Scientist: The target is a Mycobacterium porin: MKMIGRAAIWAAAVTVGLAATSGVRASAEDYLYVHTESARTRCSIGTHDVLCVSQTLELPVGFGNNAAEVDDTGKLQYLGVGMVGDPDRDIVLHYGQTYHLQGWTVLPTDHGTRFTNDRTGHGMFVSVHGIYSF

The starting antibody Fv, with heavy (HC) and light (LC) chains each numbered sequentially, is: VH: EVQLVQSGAEVKKPGSSVKVSCKASGGTFSDFAFSWVRQAPGQGLEWMGGYDLVLGTANYAQKFQGRVTITADESTSTAYMELSSLRSEDTAVYYCARHDYVDSRGHWRLLNYLEYWGQGTLVTVSS VL: DIQMTQSPSSLSASVGDRVTITCRASQSIDNKLNWYQQKPGKAPKLLIYDASKLQSGVPSRFSGSGSGTDFTLTISSLQPEDFATYYCQQTYSKSFTFGQGTKLEIK

Here is the predicted structure of the unmutated complex.
């Protein structure tokens, strides 16, 4: 199949090819969506980056910016993002529990959430009061 | 085809307010952000503020904070800028301009540049 | 607010010349800088975004460079339609700021 509808692009072609094409369609599959216990911060977690949005996130930069993104090298940037998907299907991050998601260690607390890439040790800390990368 | 069509020129007295409209066509109105930029005669460009319909947020330049209100009406696909307590220094051409979002890696990401501009609205403040 | 200072305020050049215009920010803005062209009586037109990325439909004689505080717009071989006023704009802060403009005139 040369091209398939974007939503259905991988649909039928994909049994053996499904295991292989499932791996190939990784960008849709690569993101897990989570939100904090308060639901004020929602994040997408991929194998190479974590992006968090919040309606209450005070960012130091940029018109329209509502989000912070860190890659697996610790590069932090701010951007405007309309995050997709149904928040009711998110993994809920309960304070004080450690999660291992997509190769990131995620530690949510009532003071903020720490994302650490398991391979590189780089990451970010996200709170409504500030964001830093490491 | 993308079009931003602004309301017509206005003459205002000092101390009054002006509300400029910007009717947008092309694409889905609620998928965009809009900026307002003014230019006094013979002067440079001055960003006044903007409204992001995806995020539902407004931001204003510090110089205009407290005097400018930027809103949008989704039912008419129209962005608005209202400037109060007008002075002669507010005589300028007022432009609306549109920011797009793009689908990048499964997220909508804001483009922080202004590709589409309205024709401009001259507001003259004189007694 | 972040101040953007353009240099020069005006310049004269001939068709075929290589022209450079600079823009300096009062603090680091990473690569969050755009360049616009404006002709009299017209709305500005986007040329370059994020310091160095050429907007679709803009001739390749236009290029941008820089990061941090110092940025340059270059026109490699000036054409008659390039006589205009040029503005840089930072998008690093919530309050965008334009430079004061550089008027490029025919010599």
């Amino acid at each position: 199949m040369k091209m398939i509808g974007r939503a259905a692009i991988w649909a039928a072609a994909v049994t053996v090819g499904l295991a292989a094409t499932s791996g190939v369609r990784a960008s849709a599959e690569d993101y897990l969506y989570v939100h904090t216990e308060s639901a004020r911060t929602r994040c997408s977690i991929g194998t190479h980056d974590v992006l968090c949005v919040s309606q209450t996130l005070e960012l130091p930069v940029g018109f329209g910016n509502n989000a912070a993104e860190v890659d697996d090298t610790g590069k932090l940037q701010y951007l405007g993002v309309g995050m997709v998907g149904d928040p009711d299907r998110d993994i809920v991050l309960h304070y004080g529990q450690t999660y291992h998601l997509q190769g990131w260690t995620v530690l949510p607390t009532d003071h903020g959430t720490r994302f650490t890439n398991d391979r590189t040790g780089h990451g970010m800390f996200v709170s409504v009061h500030g964001i830093y990368s490491f | 085809e993308v079009q931003l069509v602004q309301s017509g020129a206005e003459v205002k007295k000092p101390g009054s307010s002006v509300k400029v409209s910007c009717k947008a066509s092309g694409g889905t109105f609620s998928d965009f952000a809009f900026s307002w930029v003014r230019q006094a005669p013979g002067q440079g460009l001055e960003w006044m503020g903007g409204y992001d319909l995806v995020l539902g947020t407004a931001n204003y330049a510090q110089k205009f904070q407290g005097r400018v209100t930027i809103t949008a009406d989704e039912s008419t696909s129209t962005a608005y800028m209202e400037l109060s307590s007008l002075r002669s220094e507010d005589t300028a051409v007022y432009y609306c301009a549109r920011h797009d979002y793009v689908d990048s890696r499964g997220h909508w990401r804001l483009l922080n540049y202004l590709e589409y501009w309205g024709q401009g609205t001259l507001v003259t403040v004189s007694s | 607010d972040i101040q953007m200072t353009q240099s020069p305020s005006s310049l004269s050049a001939s068709v075929g010349d290589r022209v450079t215009i600079t823009c300096r920010a009062s603090q680091s803005i990473d690569n969050k800088l755009n360049w616009y062209q404006q002709k009299p009586g017209k709305a500005p037109k986007l040329l370059i975004y994020d310091a160095s990325k050429l907007q679709s439909g803009v001739p390749s004689r236009f290029s941008g460079s820089g990061s941090g505080t110092d940025f340059t717009l270059t026109i490699s071989s000036l054409q008659p339609e390039d006589f205009a006023t040029y503005y840089c704009q930072q998008t690093y802060s919530k309050s965008f700021t334009f430079g004061q403009g550089t008027k490029l005139e025919i010599k």

Colleague: All structures and binding outcomes here are computer predictions, not measurements.

Scientist: Does binding get better or worse with HC R109G plus LC S93V?

Colleague: Worse, the predictions suggest. HC Arg109 rests on target Leu79, while LC Ser93 only grazes the target's Val61–Phe63 loop. Glycine would give up that Leu79 packing, but the variant has no reliable pose to confirm it.

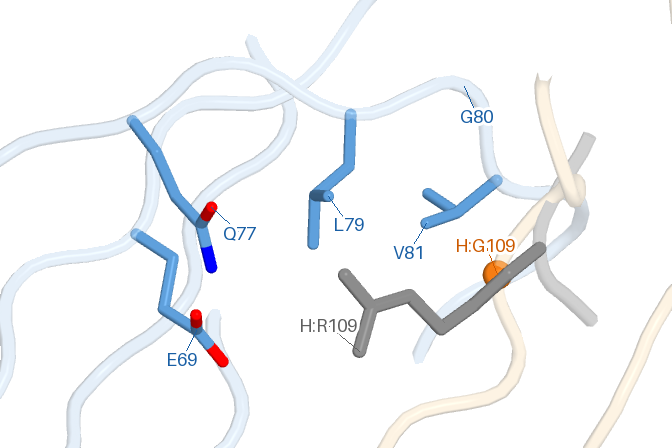
HC R109G near target Leu79, with the old side chain gray, the new orange and target residues blue. Throughout, dashed lines are the polar contacts of just the one model drawn; the text counts only contacts that most of the models share.

Scientist: Does HC R105T with LC Y92K bind more tightly or more loosely than the starting design?

Colleague: More loosely, as modelled. HC Arg105 forms a salt bridge with target Asp49, which threonine cannot keep. LC Tyr92 lies against target Val61 and shares a backbone hydrogen bond with target Gly62. The new contacts are uncertain, and either substitution could be responsible.

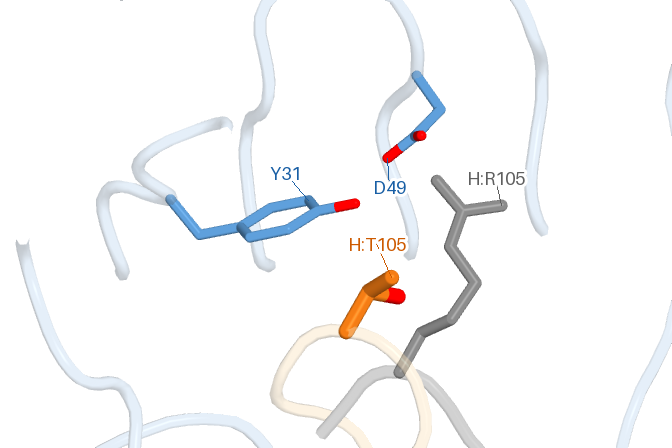
HC R105T with target Tyr31 and Asp49.

Scientist: Would switching to HC Y101F plus LC K94Q improve our hit?

Colleague: No, it is a predicted setback. HC Tyr101 contacts target Val81, and LC Lys94 contacts target Gly62. A hydroxyl and a positive charge disappear, but without a dependable structure the cause is unclear.

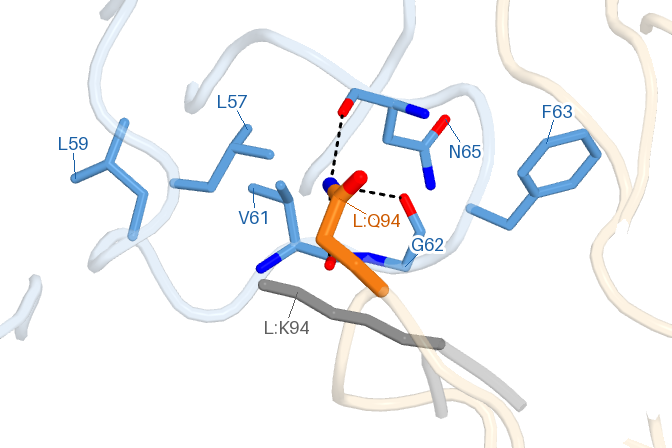
LC K94Q with target Val61, Gly62 and Phe63.

Scientist: Does HC R109P with LC S93T improve or worsen binding?

Colleague: It worsens predicted binding. The new placement is unresolved, but proline may distort the HC loop where arginine meets target Leu79. Threonine also adds a branch where LC Ser93 skims the target.

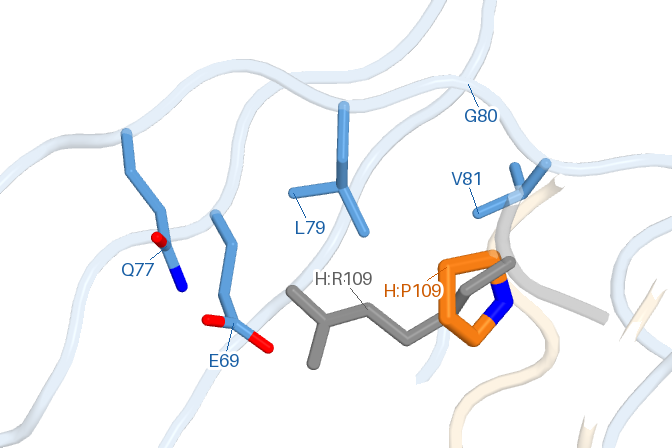
HC R109P with target Leu79, Gly80 and Val81.

Scientist: Does HC H107V/L110D make this a better binder?

Colleague: No, a worse one by prediction. HC His107 hydrogen-bonds to target Ser44 and nestles against target Tyr31, Val81 and Met83. HC Leu110 covers target Gly64 and Gly80. No clear pose emerges, but valine cannot make that hydrogen bond, and aspartate may be costly to bury.

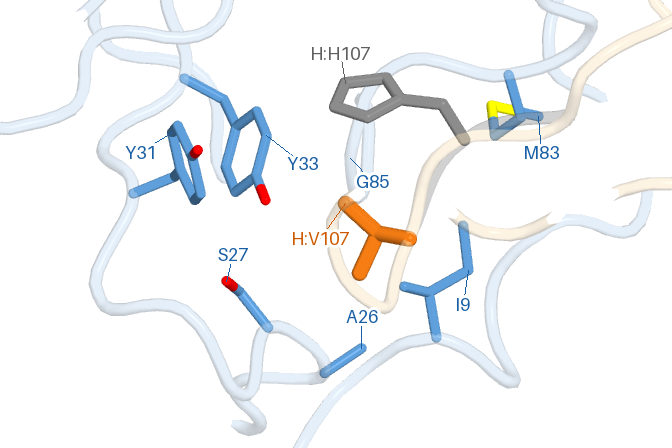
HC H107V with target Tyr31, Tyr33 and Met83.

Scientist: In the model, does HC V54F/R105T with LC Y92L tighten or loosen the complex?

Colleague: It loosens the modelled complex, so the starting design remains the current lead. HC Val54, just brushing target Gly82, becomes bulkier, while the salt bridge to target Asp49 and the ring against target Val61 go. With the geometry uncertain, these effects cannot be separated.

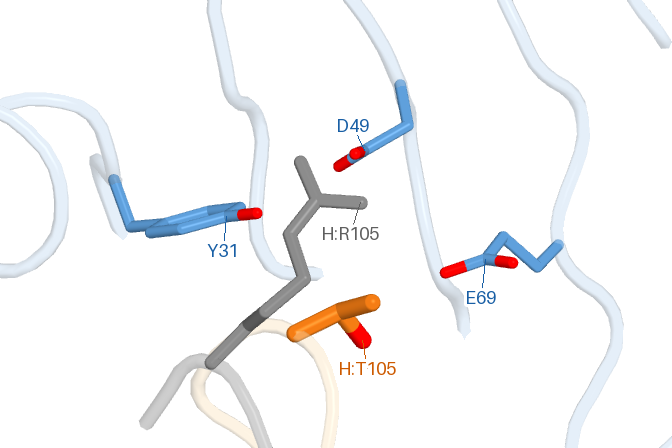
HC R105T, overlaid on the earlier pose, with target Tyr31 and Asp49.

Scientist: Is binding better or worse with HC N59D/R105I/H107Y?

Colleague: Better, by prediction, and this becomes the current lead. HC Asp59 keeps asparagine's contact with target Phe63 and adds a hydrogen bond to the backbone of target Gly64. HC Ile105 trades the salt bridge for packing against target Glu29 and Tyr31.

HC Tyr107 lies on target Leu51, Val81 and Met83, and hydrogen-bonds to target Glu69 where histidine bonded to Ser44. A larger ring with a polar tip plausibly suits this hydrophobic patch edged by acids, though all three substitutions may contribute.

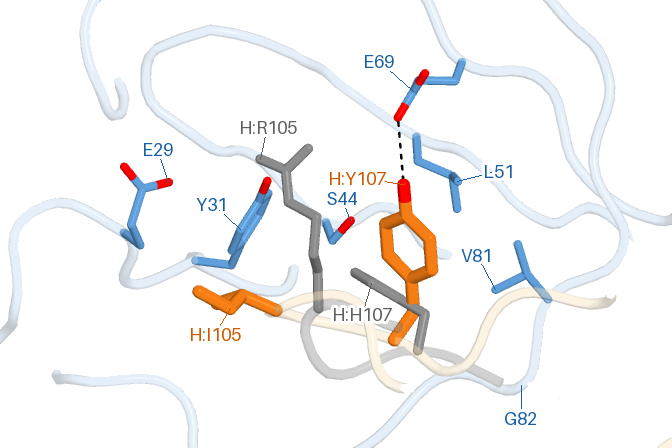
HC H107Y/R105I with target Glu29, Tyr31, Leu51, Glu69 and Val81.

Scientist: Does HC S35D/Y51K bind more tightly or more loosely than the current lead?

Colleague: Far more loosely, as computed. HC Ser35 and Tyr51 both sit at the fringe of target Phe63. The variant cannot be placed reliably, but charges may be poorly tolerated around that nonpolar ring.

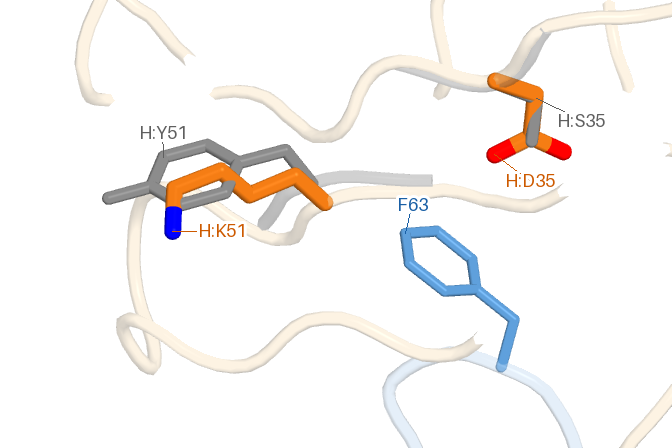
HC S35D/Y51K, overlaid on the earlier pose, with target Phe63.

Scientist: Would swapping the current lead for HC D52V/R109V improve our hit?

Colleague: Yes, a predicted improvement, and both substitutions carry forward. HC Asp52 hardly reaches target Phe63, whereas valine packs against it, probably giving the ring a more suitable, nonpolar neighbor. HC Val109 retains arginine's contact with target Leu79, so that contact needs no charge.

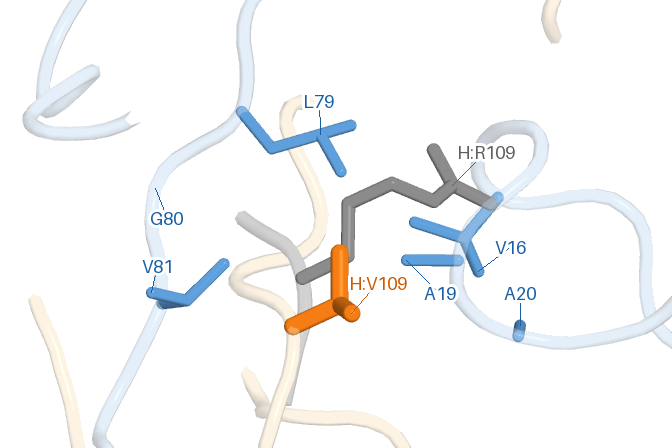
HC R109V with target Leu79, Gly80 and Val81.

Scientist: Does HC L55D with LC Y92L improve or worsen binding?

Colleague: It improves computed binding and becomes the current lead. HC Leu55 rests on target Gly64 and Asn66, while aspartate only grazes the latter. LC Leu92 loses the packing with target Val61 but keeps the backbone bond to target Gly62. Those losses do not explain the gain, though the pose shifts and HC Tyr101 regains contact with target Val81.

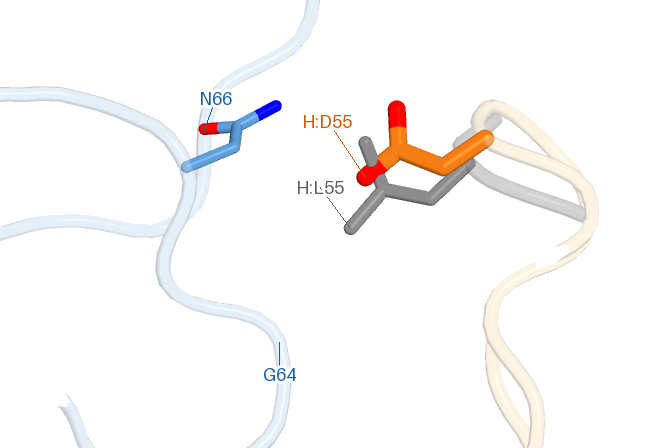
HC L55D with target Gly64 and Asn66.

Scientist: Does HC Y107K/L110A make a better binder?

Colleague: No, a far worse one in the model, with a different pose. HC Lys107 forms a salt bridge with target Glu69 but loses tyrosine's contacts with target Asp49, Leu51 and Met83. HC Ala110 loses leucine's packing and backbone bond with target Gly80. A new charge pair apparently cannot compensate.

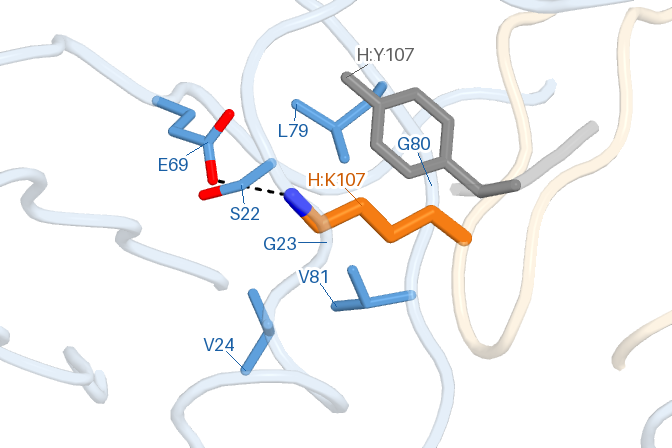
HC Y107K with target Glu69, Leu79 and Val81, the old binder overlaid on the new pose.

Scientist: Does HC D103E/L110T plus LC K94F tighten or loosen the complex?

Colleague: It greatly loosens the modelled complex. HC Asp103 and LC Lys94 make only glancing contacts in the current lead, whereas HC Leu110 sits against target Gly64 and Gly80. Smaller, polar threonine is therefore a suspect, but there is no trustworthy pose to check.

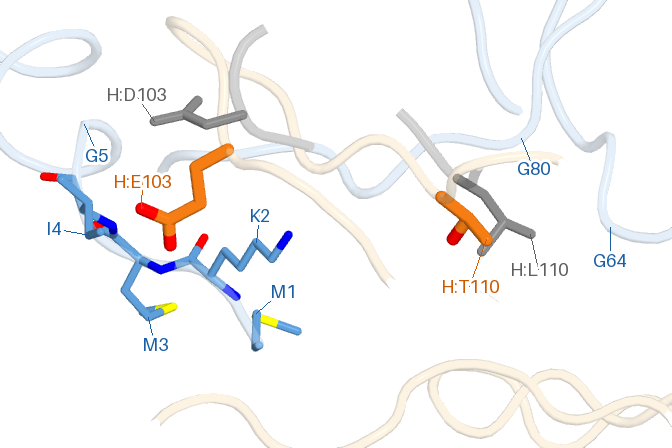
HC L110T/D103E, overlaid on the earlier pose, with target Gly5, Gly64 and Gly80.

Scientist: Does binding get better or worse with HC I105G?

Colleague: Better, the model suggests, making this the current lead. Isoleucine leans on target Tyr31, while glycine merely skirts target Arg25, Tyr31 and Tyr33, and the pose shifts. Reduced packing does not explain the gain; perhaps glycine lets the loop settle more comfortably.

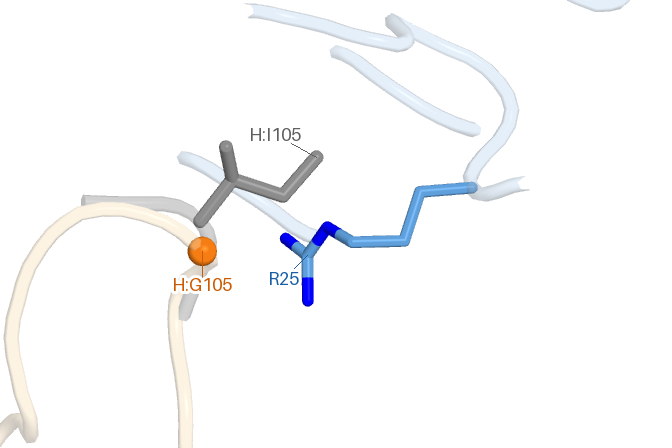
HC I105G with target Arg25, the old binder overlaid on the new pose.

Scientist: Does HC G50D/G106K/E115D bind more tightly or more loosely?

Colleague: Far more loosely, by prediction. HC Gly50 borders target Phe63, the HC Gly106 backbone hydrogen-bonds to target Tyr33, and HC Glu115 has no persistent target contact. The new arrangement is uncertain, but charged side chains may crowd the two glycine sites.

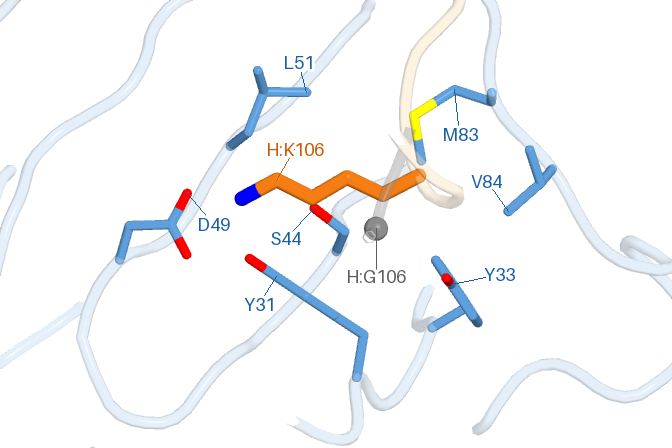
HC G106K, overlaid on the earlier pose, with target Tyr31, Tyr33 and Met83.

Scientist: Would moving to HC D100Y improve our hit?

Colleague: No, it is a computed setback. Neither residue holds a contact with the target, so the effect looks indirect. The pose shifts, with HC Leu110 gaining target Phe63 and HC Tyr107 losing its packing against target Ser44.

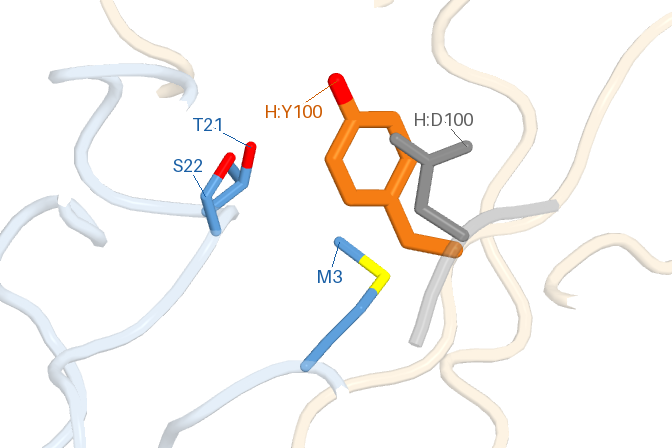
HC D100Y with target Met3, Thr21 and Ser22, the old binder overlaid on the new pose.

Scientist: Does HC D55S/D103I/Y113D improve or worsen binding?

Colleague: It sharply worsens predicted binding. In the current lead, HC Asp55 hydrogen-bonds to target Asn66, and serine loses that bond. HC position 103 stays peripheral, while HC Asp113 gains a salt bridge to target Arg6. The lost bond or the accompanying pose shift may outweigh that gain.

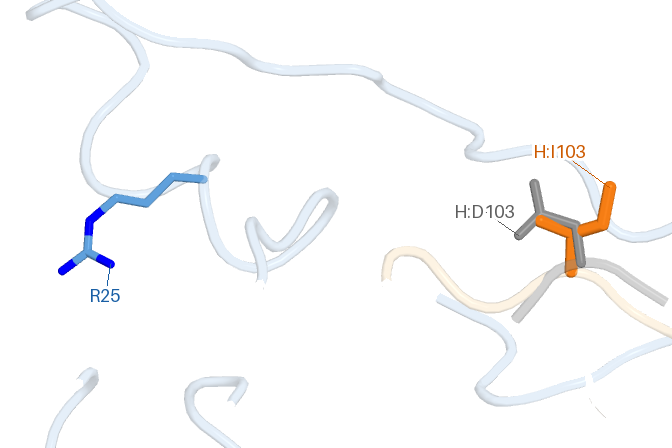
HC D103I with target Arg25.

Scientist: Does HC Y107H make this a better binder?

Colleague: No, it is predicted to be far worse. Histidine keeps target Leu51 and Val81 but, as the pose shifts, loses packing with target Ser44 and Met83 and the hydrogen bond to target Asp49. This lone reversion isolates tyrosine's value, which probably lies in its reach and hydroxyl.

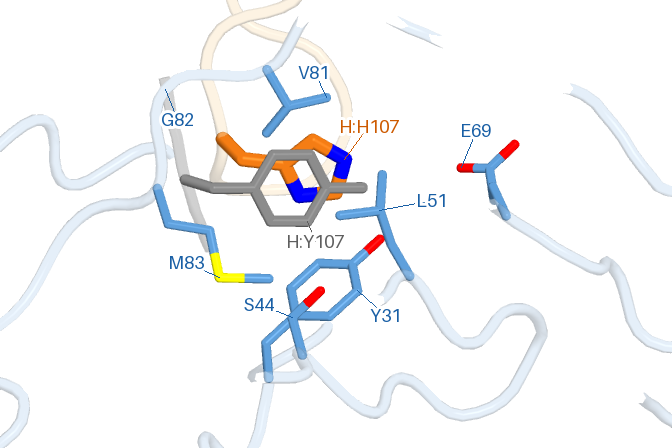
HC Y107H with target Ser44, Leu51, Val81 and Met83.

Scientist: Which design is best overall?

Colleague: The one carrying HC D52V/L55D/N59D/R105G/H107Y/R109V and LC Y92L, predicted to bind far better than the start, with a confidently modelled interface: VH: EVQLVQSGAEVKKPGSSVKVSCKASGGTFSDFAFSWVRQAPGQGLEWMGGYVLVDGTADYAQKFQGRVTITADESTSTAYMELSSLRSEDTAVYYCARHDYVDSGGYWVLLNYLEYWGQGTLVTVSS VL: DIQMTQSPSSLSASVGDRVTITCRASQSIDNKLNWYQQKPGKAPKLLIYDASKLQSGVPSRFSGSGSGTDFTLTISSLQPEDFATYYCQQTLSKSFTFGQGTKLEIK

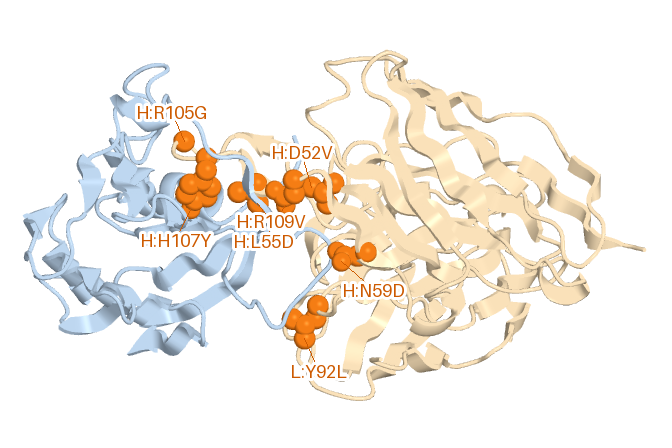
The final complex, with the target pale blue, the binder pale orange and side chains differing from the start as orange spheres.

Scientist: What does this target want from a binder?

Colleague: The predictions favor two anchors. One surrounds target Phe63 with HC Ala33, Trp47, Val52, Asp59 and His99 and LC Phe96, mostly nonpolar or aromatic side chains, while HC Asp55 hydrogen-bonds to nearby target Asn66.

The other is the third HC binding loop. HC Trp108 and Leu110 pair backbone to backbone with target Gly82 and Gly80, HC Tyr101 covers target Val81, and HC Tyr107 combines hydrophobic packing with a bond to target Asp49.

In that HC loop, the predictions favor tyrosine at 107 and glycine at 105, each tested alone. Combined substitutions also suggest keeping glycine at 106, a packing residue such as valine at 109 and leucine at 110. They disfavor tyrosine at HC 100 and, less certainly, glycine or proline at HC 109 and new charges at HC 35, 50 and 51, beside target Phe63.